# Mutating a minibinder against a Bacteroidia G domain-containing protein

The target is a G domain-containing protein from Bacteroidia.

Target sequence: MEQKLLIGVLGNLGAGKTTTWNNFFGRNVHTGKNVRHITIHDQKIPVFLINGAPLERKTNLEYILPDEDPKIVLSSFLYHKDVKQNFEFFIKKGYDLYILWLNPGYSDPDDKFLFYNAGIINYLMSNGATVSVKNGKMMPEFRVNDIKNYLYAWYKTHSNLEYK

Starting binder: SERERERAREKIEKLASKLLSFIRTNNIPKDEARFLIIDLGDYLKDEFGEPYRDLYAEAVARLREAIQ

Modelled complex:
Amino acid sequence: MEQKLLIGVLGNLGAGKTTTWNNFFGRNVHTGKNVRHITIHDQKIPVFLINGAPLERKTNLEYILPDEDPKIVLSSFLYHKDVKQNFEFFIKKGYDLYILWLNPGYSDPDDKFLFYNAGIINYLMSNGATVSVKNGKMMPEFRVNDIKNYLYAWYKTHSNLEYK
Amino acid sequence: SERERERAREKIEKLASKLLSFIRTNNIPKDEARFLIIDLGDYLKDEFGEPYRDLYAEAVARLREAIQ
Repeated sequence: MEQKLLIGVLGNLGAGKTTTWNNFFGRNVHTGKNVRHITIHDQKIPVFLINGAPLERKTNLEYILPDEDPKIVLSSFLYHKDVKQNFEFFIKKGYDLYILWLNPGYSDPDDKFLFYNAGIINYLMSNGATVSVKNGKMMPEFRVNDIKNYLYAWYKTHSNLEYK
Repeated sequence: SERERERAREKIEKLASKLLSFIRTNNIPKDEARFLIIDLGDYLKDEFGEPYRDLYAEAVARLREAIQ
């Protein structure tokens, strides 16, 4: 079975999710119908971008993703009780989950970490996800560099497998 | 069976260990960490049920002590 990766940015409305992906690509980007490419060091890596969180777009993931599962998906997720259904979609398809939780979010009134009891973090960990907390009020470049480092390392580890 | 109970213990202890590591790695404040631990207890109750209550109750108690 081919290994698949989901890198998610999870946060409240205005937390910095869109800013994260725009900074990641170095331009304003939107959810498209096709796989994109990002060059990191010596690797040109195919990725599928979902830049509007599905719950914010009120769109089913089935209609966003192509018929053939992308190997690497980059997505935004709204920190909301119903977001577990979005993660379940990827978990059932066999994706490894790497989730950055923006807390505090950029637009949050406090600079302190805030907890909302919706069971999301324990759900993610119980399903094998890696979750990291990032401060959404910090420059997006910091978390973007972490995403790029993770993606590069993952891709190098899984690029030597024979496919097809 | 006793094999099923041992598998449940391993899963419960693994989840508890992952949450503690998450709390410490991300420097989560004690008050917020207590809520995460309560939430884990609720998750484990739903997942494993009454037959395993002693296992997840013990794991939750150790987590609460570890973050004091």

All structures and effects on binding described here were predicted by computer, not measured.

## 1. L15Q and N26V

In the binder's first helix, L15 touched target S126, while N26 lay against target V133 and hydrogen-bonded to its backbone. Mutating both left predicted affinity about unchanged, so the starting design was kept. Q15 still reached S126, V26 lost the hydrogen bond and only grazed V133, and binder F35 picked up target Y116. Neither original side chain seemed essential.

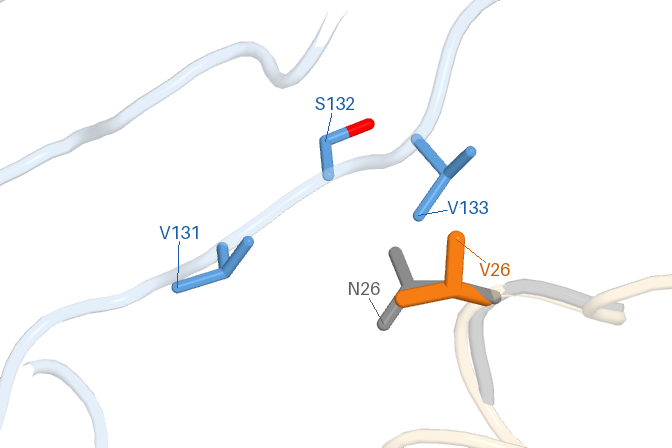
N26V near target V131, S132 and V133, with the old binder overlaid on the new pose (old side chain gray, new orange, target blue). In every panel, a dashed line is a polar contact in that particular model; a bond that most other predictions lack is treated as absent in the text.

## 2. L15V, L19T, F22L and E32M

Binder L19 touched target M125, and F22 sat among target W101, I121, M125, V131 and V133. On the second helix, E32 met target F113 and hydrogen-bonded to the F115 backbone. With these and L15 mutated, the variant scored below the starting design and could not be placed reliably. Shrinking three hydrophobic side chains along one helix may have removed too much packing.

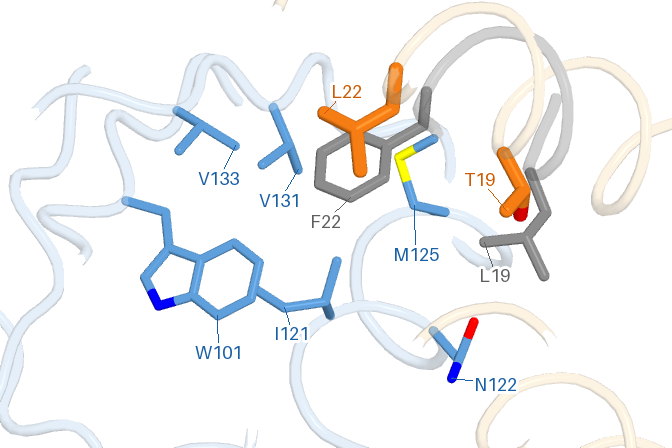
F22L and L19T with target W101, I121, M125 and V131.

## 3. F22L

Here only F22 changed, in its hydrophobic patch on the target. Predicted affinity held steady, and the mutation was not kept. Leucine retained target M125 and V131, while binder L36 gained target F113. The aromatic ring was apparently dispensable.

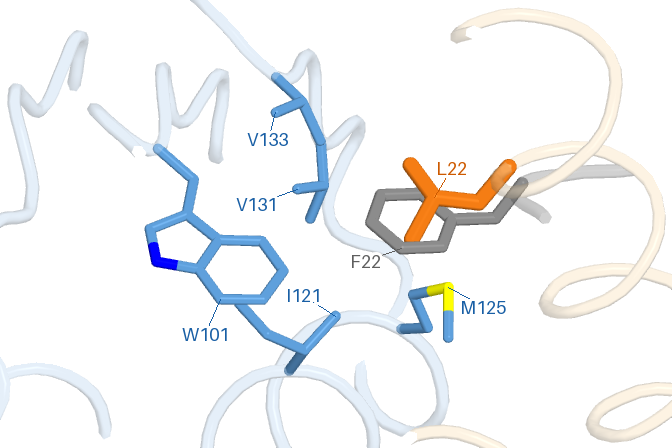
F22L beside target W101, I121, M125, V131 and V133.

## 4. F35E and I38L

On the binder's second helix, F35 rested against target F115, and I38 had no consistent target contact. Predicted affinity increased, making this the best design so far. E35 still touched F115, and L38 stayed off the target. The contacts did not explain the gain, and neither mutation was tested alone.

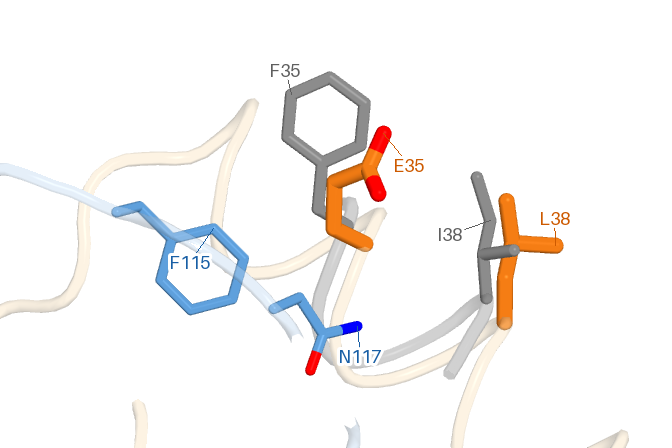
F35E and I38L near target F115 and N117.

## 5. L15P, K18V, E32Q and L36E

Besides L15, this variant changed binder K18, which touched target M125 and hydrogen-bonded to the M125 and A129 backbones. E32 contacted target F113 and F115, while L36 touched F115 and bonded through its own backbone to target N122.

The variant scored far below the best design so far, with no dependable pose. Proline could have disrupted the first helix, and glutamate at 36 would put a charge by a hydrophobic surface.

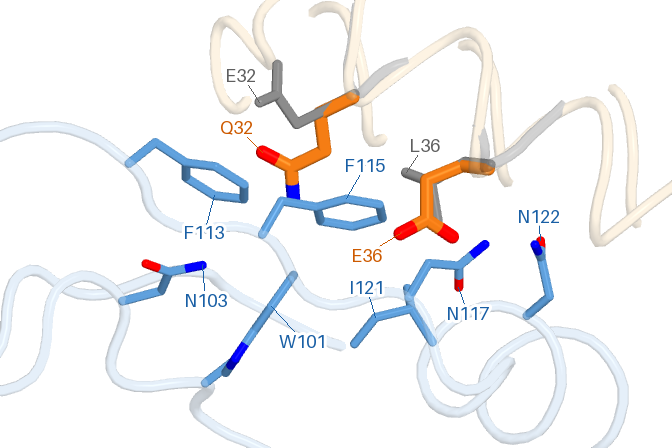
L36E and E32Q near target F113, F115 and N122, with the variant overlaid on the earlier pose.

## 6. L15V and F22H

Binder L15 bordered target S126, and F22 covered the patch around target M125 and V131. Predicted affinity decreased sharply, and the binder's placement became uncertain. Polar histidine may suit that greasy patch poorly, though valine, which is less favorable in helices than leucine, could have contributed.

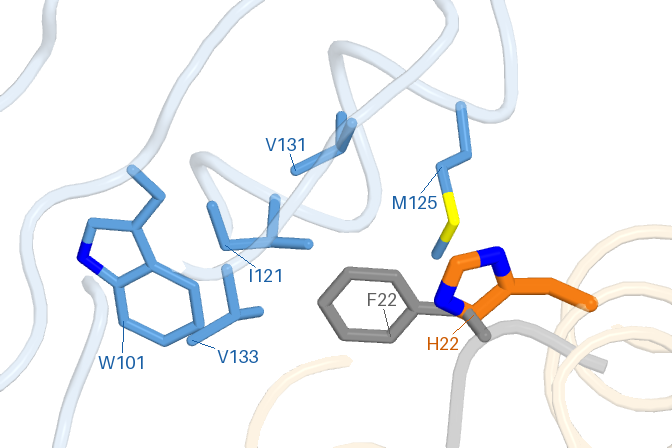
F22H beside target W101, I121, M125, V131 and V133.

## 7. E32M

Binder E32 lay against the rings of target F113 and F115. The methionine variant scored level with the best design so far and was not kept. M32 touched only F115, so any benefit of a nonpolar side chain may have been offset by losing F113.

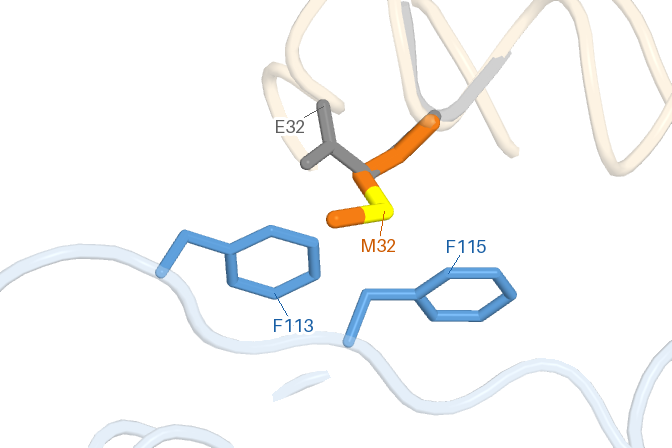
E32M with target F113 and F115.

## 8. K18V, L19S, F22L and L36M

Binder K18, L19 and F22 surrounded target M125, while L36 met target F115 and N122. A large decrease in predicted affinity followed, and no trustworthy pose emerged. F22L had been tolerated alone, so the likelier causes were the other mutations or their combination, which stripped much of the cover from M125.

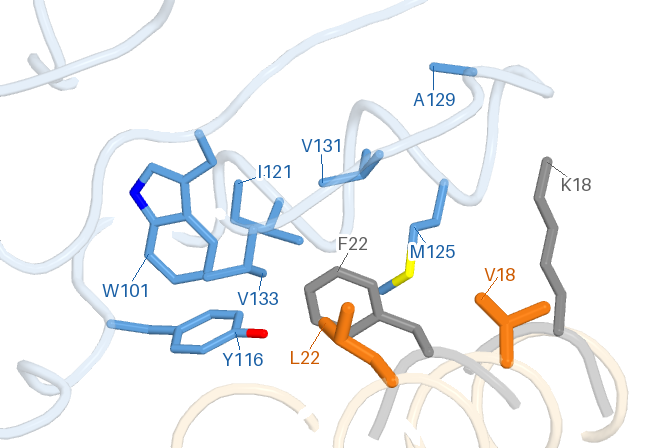
F22L and K18V near target M125, A129 and V131.

## 9. P29V and E35Q

P29, in the loop between the binder's first two helices, touched target F113, and E35 touched target F115. This pair scored below the best design so far and gave no reliable complex. Losing proline may have loosened the loop, but its effect could not be separated from losing the charge at 35.

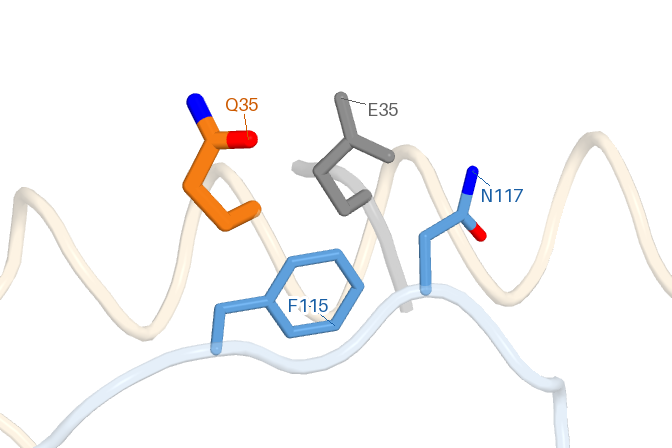
E35Q near target F115 and N117.

## 10. L40M

L40, on the binder's second helix, leaned against N122 in a target helix. Methionine increased predicted affinity and was carried forward. M40 kept that contact, while binder L15 gained target M125 and binder Y43 gained N122. The flexible, unbranched side chain may have let the helices settle together more closely.

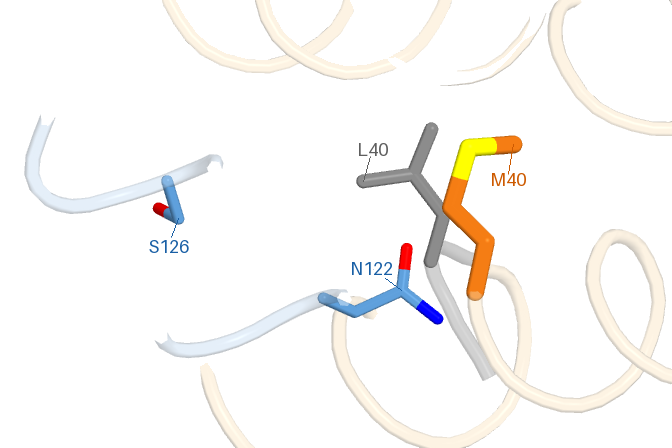
L40M beside target N122 and S126.

## 11. I28N and M40Q

Binder I28 touched target F113 from the loop, and M40 touched target N122. The variant fell far below the best design so far, and its pose was uncertain. Both mutations replaced hydrophobic side chains with polar amides, which probably weakened packing at the interface or within the binder.

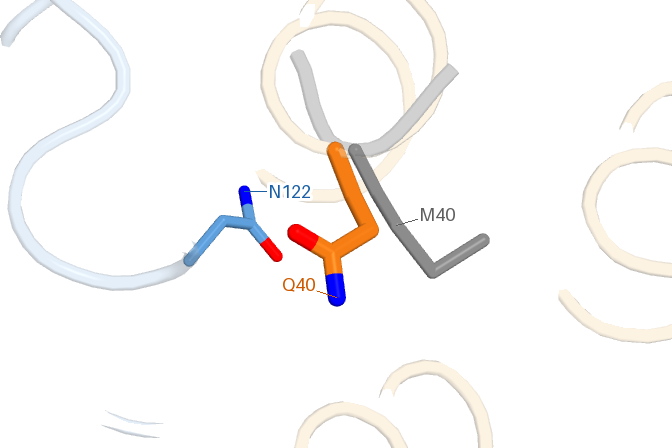
M40Q near target N122, with the variant overlaid on the earlier pose.

## 12. K18F and E32F

Binder K18 hydrogen-bonded to the backbones of target M125 and A129. E32 ran along target F113, L114 and F115, bonding to the F115 backbone. With phenylalanine at both positions, predicted affinity decreased. F18 touched M125 and F32 reached W101, F113 and F115, but those hydrogen bonds were gone. The added rings apparently did not make up for them.

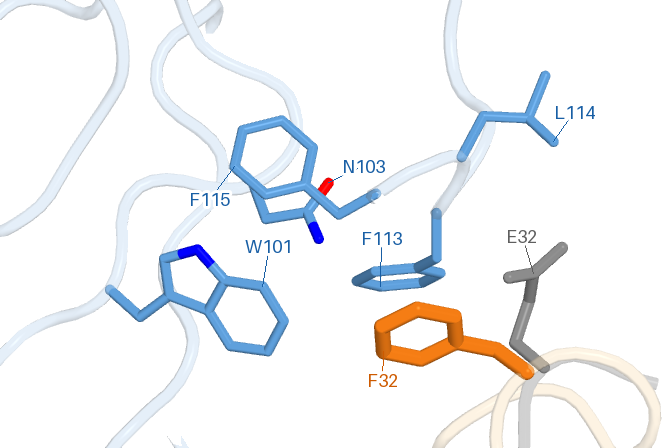
E32F among target W101, F113, L114 and F115.

## 13. N26Q

Binder N26 touched V133, on a target strand, and hydrogen-bonded to its backbone. Glutamine scored above asparagine, giving a new best design so far. Q26 preserved both interactions and added target S132, although binder K18 lost its bond to target A129. The extra methylene probably helped the amide reach along the strand.

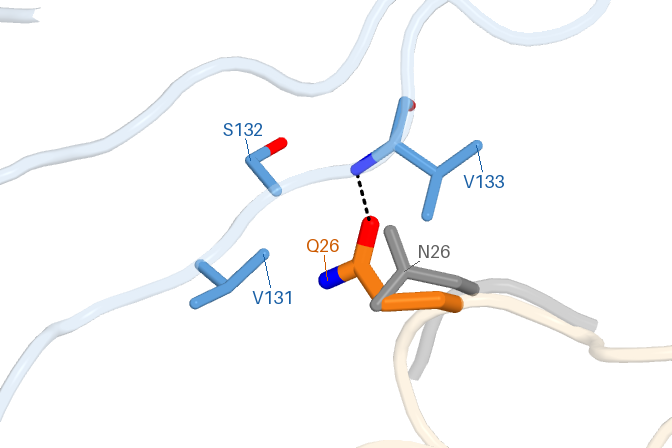
N26Q along target V131, S132 and V133.

## 14. E32M

In the design now carrying M40 and Q26, binder E32 touched only target F113. This time methionine increased predicted affinity, and it was kept. M32 contacted both F113 and F115, a natural setting for a flexible nonpolar chain. Here the swap added an aromatic partner, whereas in variant 7 it had lost one, which may explain the difference.

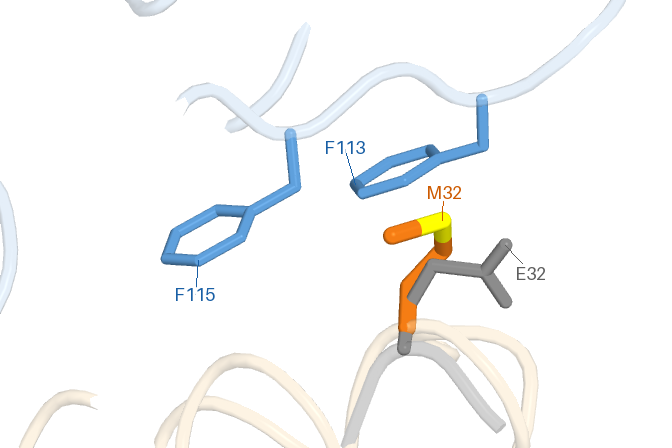
E32M with target F113 and F115.

## 15. Q26D, M32I, D39S and M40E

Binder Q26 met target S132 and V133, M32 met F113 and F115, and M40 met N122. Binder D39 touched target F115 and N117 and hydrogen-bonded to N122 and the backbones of A118 and G119.

Predicted affinity decreased steeply, leaving no credible pose. Serine probably could not sustain the D39 network, and glutamate put a charge at a previously nonpolar position, but no single cause was isolated.

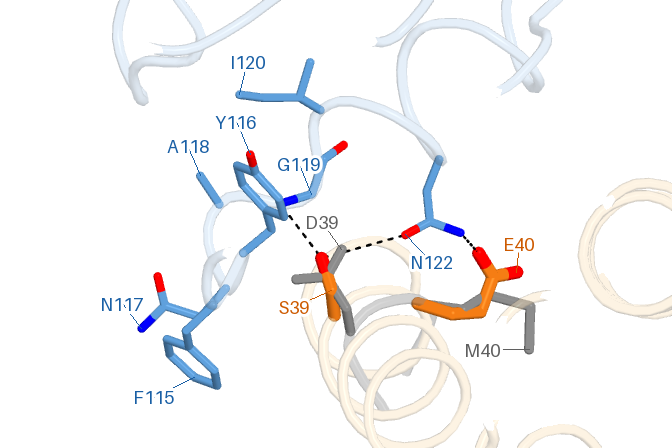
D39S and M40E near target N117, A118, G119 and N122.

## 16. F22M

Binder F22 still contacted target W101, I121, M125, V131 and V133. Methionine made little difference to predicted affinity and was not adopted. M22 kept I121, M125 and V131, while binder M32 gained W101. Binder Q26 traded its packing against V133 for a hydrogen bond to the V131 backbone. These shifts may have balanced out.

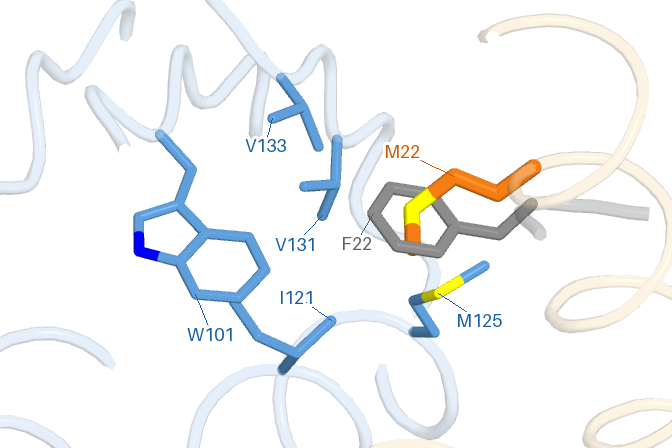
F22M beside target W101, I121, M125, V131 and V133.

## 17. F22M, I28L, A57D and R64L

Binder F22 occupied the same patch, and I28 touched target F113. A57 and R64, on the third helix, had no lasting target contacts. Together the four mutations scored above the best design so far, and all were kept.

M22 touched target M125 and V131, L28 moved to V133, and D57 and L64 stayed off the target. Binder Q26 and M32 shifted as in variant 16, and P29 lost F113. L28 may have filled space vacated by the ring at 22, though the third-helix mutations could also have mattered.

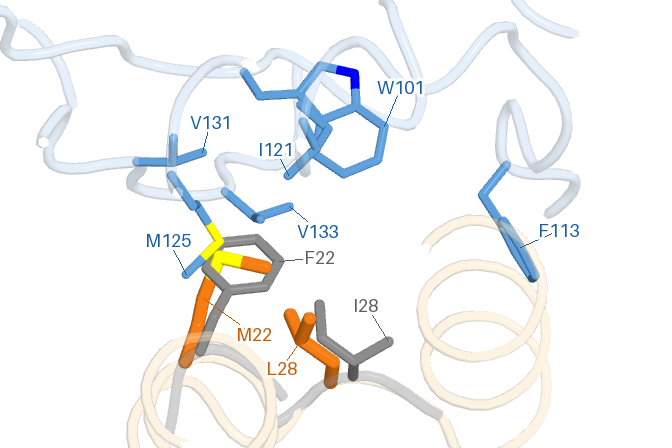
F22M and I28L near target F113, M125, V131 and V133.

## The final design

Variant 17 was the best overall, with a confidently modelled interface and predicted affinity far above the start. It carried F22M, N26Q, I28L, E32M, F35E, I38L, L40M, A57D and R64L.

Final sequence: SERERERAREKIEKLASKLLSMIRTQNLPKDMARELILDMGDYLKDEFGEPYRDLYDEAVARLLEAIQ

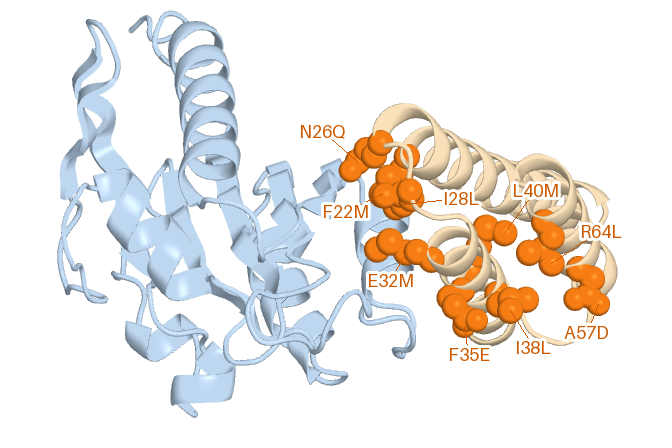
The final complex, with the target pale blue, the binder pale orange and side chains that differ from the start as orange spheres.

## What this target wants

The predictions favor hydrophobic side chains over target W101, F113, I121, M125, V131 and V133, supplied by binder L15, M22, L28, M32 and L36. Position 22 accepted phenylalanine, leucine or methionine. Methionine helped at 40, beside target N122, and at 32 depending on the surrounding design. E35 met target F115, and Y43 covered N122, Y123 and S126.

They also favor hydrogen bonds to exposed target backbone: binder K18 to M125 and A129, Q26 to V131 and V133, and D39 to G119, with a further bond to N122.

The changes to avoid are less certain, because every decrease involved several mutations. The predictions disfavored combinations that shrank the side chains around target M125, put proline in the first helix, made binder positions 22, 28, 36 or 40 polar, or replaced K18, P29 or D39.